Designing a nanobody against Candidatus Aerophobetes thymidylate kinase

How does a binder grip a surface where charged and oily side chains lie side by side? This site on thymidylate kinase from Candidatus Aerophobetes spans a helix, a strand and nearby loops, mixing glutamates and basic residues with leucine, isoleucine and proline. Covering nonpolar groups is generally favorable, but covering a charge without giving it a partner is costly.

Target sequence: MLFISFEGIDKSGKTTQTSLLAQYLKERGHRVLKTSEPGGTKLGIKAKEILLGPSHPKMSKISELLLYLADRAEHVEKIIKPALAQGKIVISDRFADATLAYQGYGRELKMEWIEELNRIVTQDILPDITFLLDINPSLARQRGEKKDRMEQEGQSFHQRVRQGYLELAKSHPERIKIVPGEEPPQSIHLTIREILSPYLASGEQKKNSPEKARLKRASIEGSEDVI

Starting nanobody: QVQLVESGGALVQPGGSLRLSCAASGFTISNLIVRWYRQAPGKEREWVAGMYPKLGETSYEDSVKGRFTISRDDARNTVYLQMNSLKPEDTAVYYCNVYGRRNYWGQGTQVTVSS

The two are predicted to dock like this:
Amino acid sequence: MLFISFEGIDKSGKTTQTSLLAQYLKERGHRVLKTSEPGGTKLGIKAKEILLGPSHPKMSKISELLLYLADRAEHVEKIIKPALAQGKIVISDRFADATLAYQGYGRELKMEWIEELNRIVTQDILPDITFLLDINPSLARQRGEKKDRMEQEGQSFHQRVRQGYLELAKSHPERIKIVPGEEPPQSIHLTIREILSPYLASGEQKKNSPEKARLKRASIEGSEDVI
Amino acid sequence: QVQLVESGGALVQPGGSLRLSCAASGFTISNLIVRWYRQAPGKEREWVAGMYPKLGETSYEDSVKGRFTISRDDARNTVYLQMNSLKPEDTAVYYCNVYGRRNYWGQGTQVTVSS
């Protein structure tokens, strides 16, 4: 019914905001699936351990990319697609944009590769709306310990990732909404609810965005989509 | 060309009242999220109050609930913060914020609550 994703660099507040939004929507009577990448499936938990754990500090960029994509392929097929078909609202902490930001802009892999592989592994499913929690990497560094392999990357890597997210938002303004992540959690939550309000007011999910309408028609050729 | 200008900050005694104004020029605020923030010396800037027109809601930080009221006058393109029962801990620079195509900030107005 409605697919929402949250994006941003580490420590940008995504976990807090996905939890607040999920609780709010459940209290309003929606069926909600809250999920995340990597690690949204049993296979994905293993991929997450390899990707984020300390065992492979010199992992090749291509291996990293393919593991994120394998996690995503399983997550879409086993979790996201079935939940959407059941009429649930899906909230994902990271999705396809993360790989463009981290592996495309951060690792400087070719964007065309990632875009094509994302189409395959997502089965052409995109979020209806994406909230980009934008925060300066310097402030994110001050918020907590660097616990995993990706968090331990240098400042220049995280600056490229942030800039990559901002370029994606500029390219897809109807879908990707920039939310200042340096504000208090309650203020961010209310901003998200304000932006999301038109998607909830109709009861049948407004399909007026030209980009969303085109993507919905493309999906329908491979399956029935009743939303 | 786009500008937010706060005014109304002053020195007041504990228990007093002030009304802050934030006049917008170069754009219309009527359907935009509007907020007040404050920053005390040596502290991080904190959210104080917000108006969310699509939600039809106002919301306040816990320490100011019941004392502060955010409002707007669309004809004057202006946001207000009515502050009552002021306490020394309300001493700060107060900033107006508007969330639209960009995130717009004013330069701030100083509020000092001291006997």

Numbering runs sequentially along each chain and follows no antibody scheme. All structures and changes in binding described here are computed predictions, not measurements. Each trial mutates the working design, the best nanobody so far, and is compared with it.

1. What does P53F do in the binder's CDR2 loop? Result: It is predicted to impair binding severely. P53 rests against target E194, whereas the variant has no reliable modelled placement on the target. Phenylalanine is bulkier and lacks proline's backbone constraint, so either crowding or a changed loop shape could be responsible. The starting nanobody remains the working design.

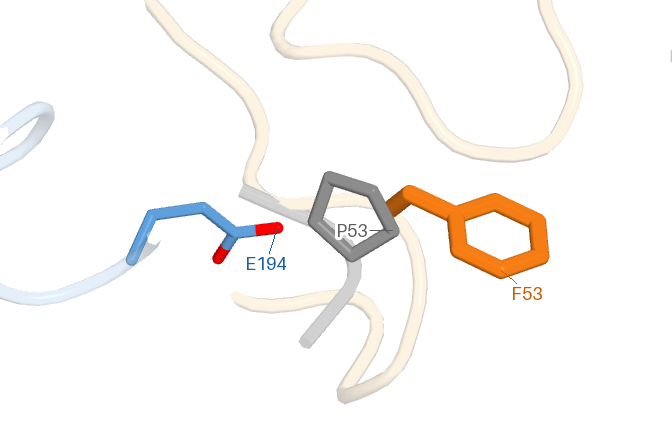
P53F near target E194, overlaid on the earlier pose, with the old side chain in gray, the new one in orange and target residues in blue. Here and below, any dashes link polar atoms that lie close in one sampled model; a bond that most other predictions lack is treated as absent in the text.

2. How does E57A/Y99L/R101S, spanning CDR2 and CDR3, fare? Result: It underperforms badly in silico and is dropped. Beforehand, binder E57 forms a salt bridge with target R193, Y99 hydrogen-bonds to the backbone of target I178 and leans on I195, and R101 has no lasting partner. The new side chains cannot supply those polar bonds, but with three mutations and no dependable pose, the cause cannot be assigned.

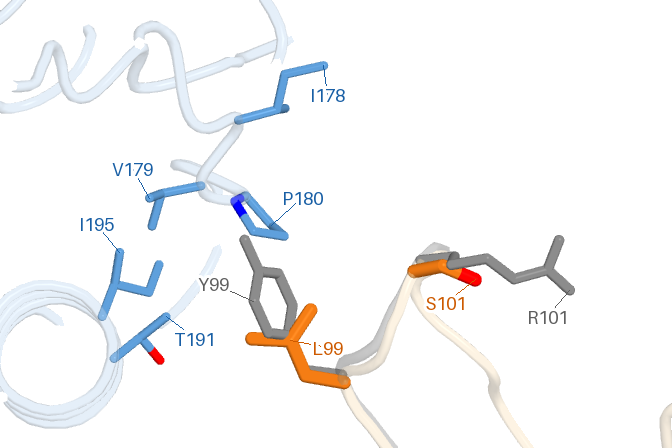
Y99L/R101S overlaid on the earlier pose, with target I178, V179, P180, T191 and I195.

3. What follows from I33W in CDR1? Result: The variant is predicted to bind far more weakly and is set aside. Binder I33 sits against T191 and E194 on the target helix. With tryptophan, no convincing complex emerges, which suggests that this space suits a compact nonpolar side chain better than a large double ring.

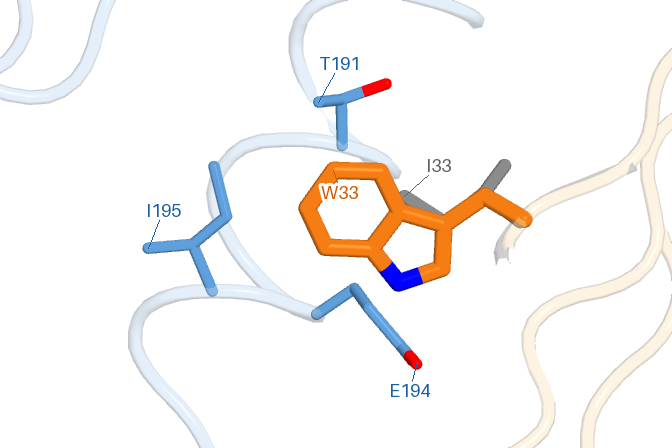
I33W overlaid on the earlier pose, beside target T191, E194 and I195.

4. What is the effect of L55D in CDR2? Result: It is predicted to destabilize the complex greatly, so leucine stays. L55 lies across target L190, R193 and E194 and makes a backbone hydrogen bond to E194. The aspartate variant finds no settled position. Although R193 offers a positive charge, aspartate probably sacrifices nonpolar packing while bringing a negative charge close to E194.

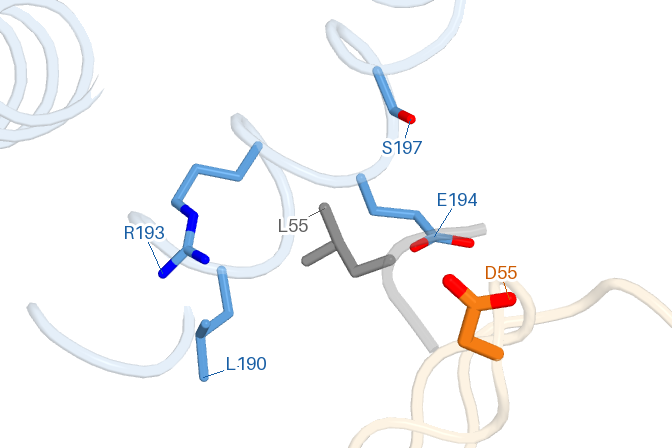
L55D overlaid on the earlier pose, with target L190, R193, E194 and S197.

5. How does I33M/L55N/S59D, in CDR1 and CDR2, compare? Result: It is far inferior by the score and is not kept. All three original residues face the target helix, although S59 only grazes L190. The variant's placement is too uncertain to reveal new contacts. A polar residue at 55 could lose packing, as aspartate may have, but the other two mutations could also be responsible.

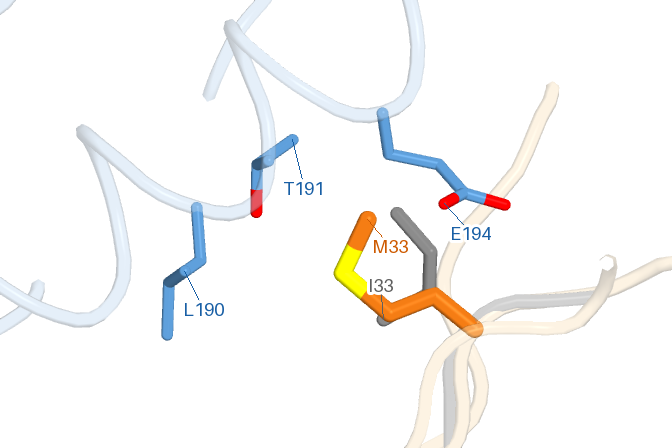
I33M overlaid on the earlier pose, near target L190, T191 and E194.

6. What does N103H do in CDR3? Result: It is predicted to improve binding and joins the working design. Asparagine scarcely reaches target P180, while histidine packs against it. A flat aromatic ring is a good partner for proline, which may explain the gain. The salt bridge between binder E57 and target R193 disappears, so that pairing seems dispensable.

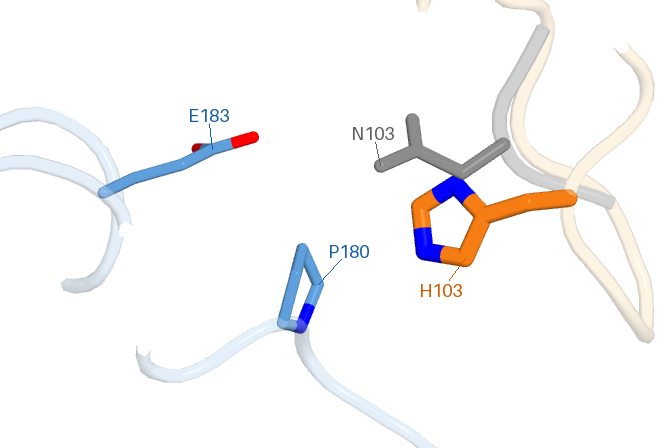
N103H beside target P180 and E183.

7. What follows from K54R in CDR2? Result: The variant is predicted to bind more tightly and is carried forward with N103H. Arginine retains lysine's backbone hydrogen bond to target E194 and its packing on E194 and P198, and also reaches S197. Binder I33 gains contact with target I195. Since the charge is unchanged, the benefit probably comes from arginine's longer reach and broad, flat tip.

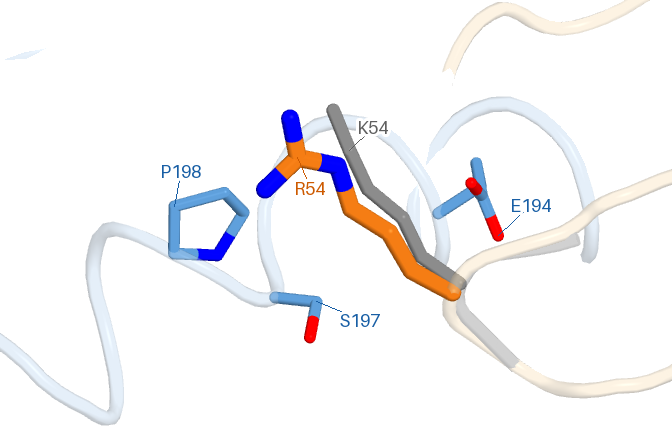
K54R with target E194, S197 and P198.

8. How does P53I fare in CDR2? Result: It is far inferior by the score, and proline is retained. In place of proline's contact with target E194, there is no trustworthy pose at all. Isoleucine is nonpolar and smaller than phenylalanine, so the two outcomes together suggest that proline's shape or rigidity matters more than oiliness.

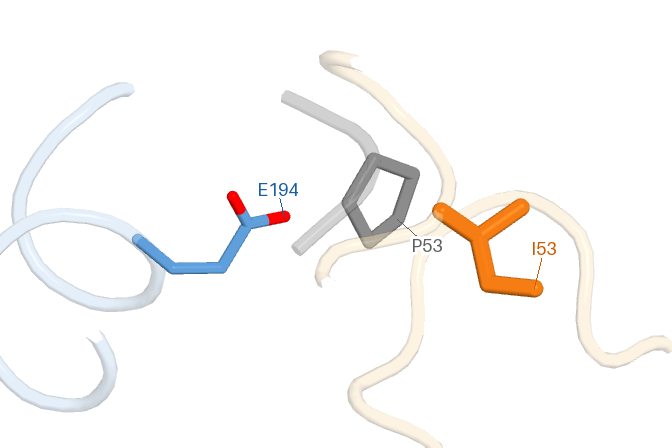
P53I overlaid on the earlier pose, next to target E194.

9. What about P53Y at the same position? Result: It is predicted to impair binding greatly and is discarded. This variant does have a modelled pose, in which Y53 makes a backbone hydrogen bond to target E194 but loses proline's packing there. The bond evidently does not compensate. All three replacements fit the idea that proline holds CDR2 in a useful shape.

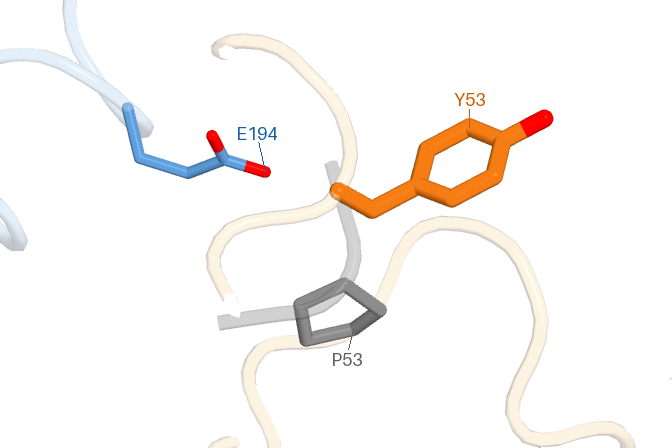
P53Y next to target E194.

10. What is the effect of S59Q in CDR2? Result: It underperforms in silico, leaving the working design unchanged. Serine only brushes target L190, and the longer glutamine packs against it. The added contact does not explain the decline, though placing a polar amide against leucine may cost more in lost hydration than it returns.

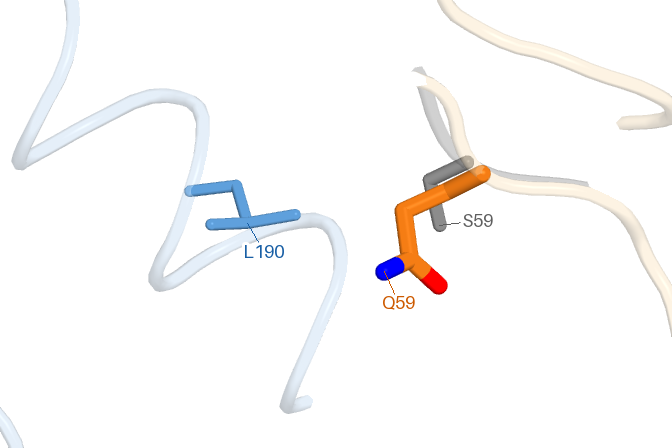
S59Q beside target L190.

11. What does R54G do in CDR2? Result: The variant is predicted to bind much more weakly, so arginine stays. Glycine keeps the backbone hydrogen bond to target E194, but packing on E194, S197 and P198 is gone. The binder shifts, and its I33 loses target I195. The ordering of arginine, lysine and glycine suggests that a long, positive side chain helps seat the loop.

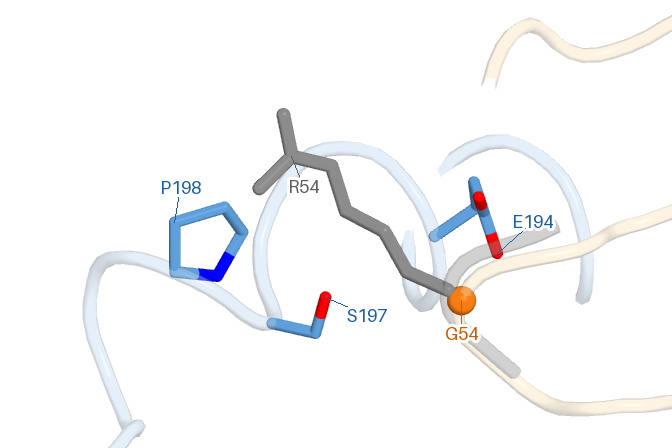
R54G with target E194, S197 and P198.

12. How does L55I, also in CDR2, compare? Result: It is predicted to destabilize the complex and is not adopted. Isoleucine still touches target L190 and R193 and keeps the backbone hydrogen bond to E194, but no longer packs on E194. The pose moves: binder E57 gains target L190, while I33 loses I195 and H103 loses the packing and backbone hydrogen bond it has with target I178 in the working design. Branching closer to the backbone apparently alters the fit enough to disturb distant contacts.

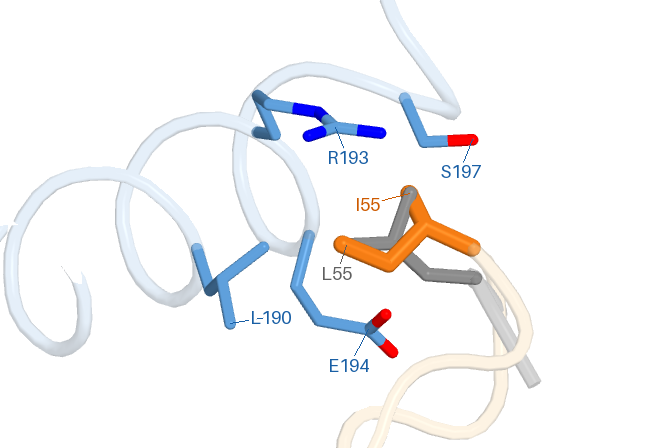
L55I with target L190, R193, E194 and S197.

13. What follows from Y52I in CDR2? Result: It underperforms by a wide margin in silico, and tyrosine is kept. Y52 hydrogen-bonds to target S187 and spreads over L190, T191 and E194, while the variant cannot be placed with confidence. Isoleucine lacks both the broad ring and the hydroxyl, and either loss could matter.

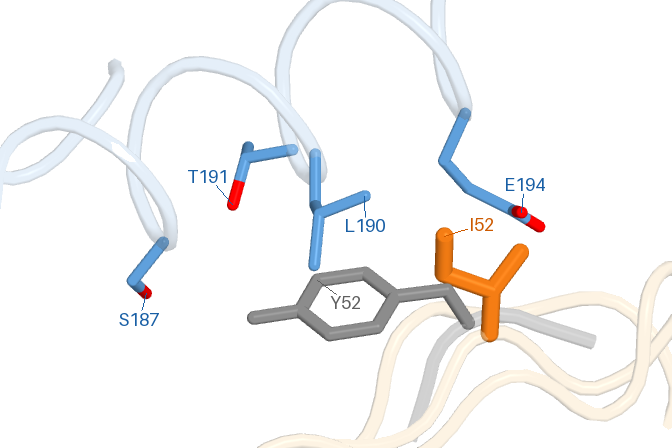
Y52I overlaid on the earlier pose, with target S187, L190, T191 and E194.

14. How does Y99F/G100D/R101L fare in CDR3? Result: It is superior by the score and becomes the working design. F99 keeps tyrosine's packing on target K177 and I195 but gives up its hydrogen bond to the I178 backbone. L101 settles against target P173 and E174, which arginine hardly met, and binder R35 gains packing on target E183. Position 100 has no persistent target contact before or after. Better nonpolar packing is a plausible explanation, but no mutation is tested alone.

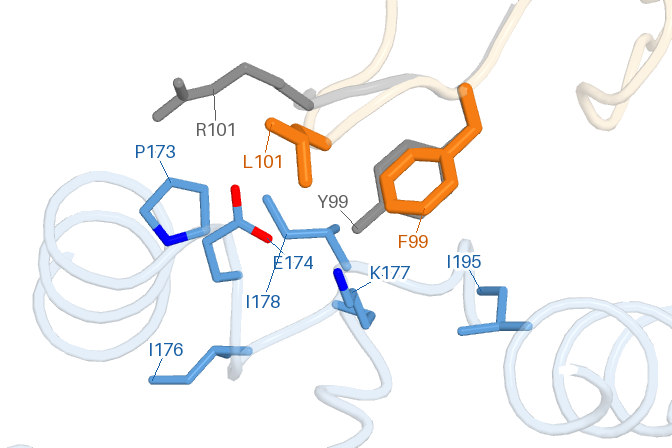
Y99F/R101L with target P173, E174, I176, K177, I178 and I195.

The best design overall carries K54R/Y99F/G100D/R101L/N103H. It is predicted to bind far more tightly than the starting nanobody, with a confidently modelled interface.

Final nanobody: QVQLVESGGALVQPGGSLRLSCAASGFTISNLIVRWYRQAPGKEREWVAGMYPRLGETSYEDSVKGRFTISRDDARNTVYLQMNSLKPEDTAVYYCNVFDLRHYWGQGTQVTVSS

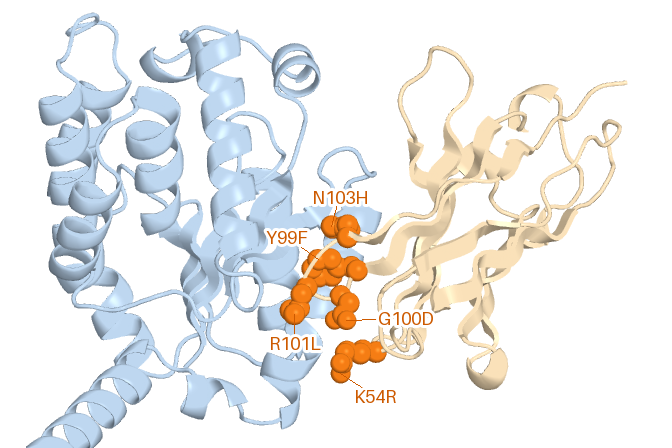
The whole final complex, with the target in pale blue, the binder in pale orange and side chains that differ from the start as orange spheres.

What does this target want from a binder? The predictions favor close shape matching along the target helix from S187 to P198, especially around E194. On the binder, that means compact nonpolar I33, aromatic Y52 with its hydrogen bond, rigid P53, long and positive R54, and leucine at 55.

At the neighboring strand and loops, the predictions favor binder H103, which in the final model packs on target I178 and P180 and hydrogen-bonds to the I178 backbone. F99 and L101 add nonpolar contacts, though they are supported only as a set with D100. Binder R35 forms a salt bridge with target E183 and a hydrogen bond to T191, Y37 hydrogen-bonds to E183, and W47 covers E183, P184 and S187; these three positions are untested.

The predictions disfavor replacing binder P53, putting tryptophan at 33, trading Y52 for isoleucine, stripping the side chain from 54, placing aspartate or isoleucine at 55, and lengthening S59 to glutamine. A new contact or hydrogen bond is no guarantee of better predicted binding, so judge each mutation by the fit of the whole interface.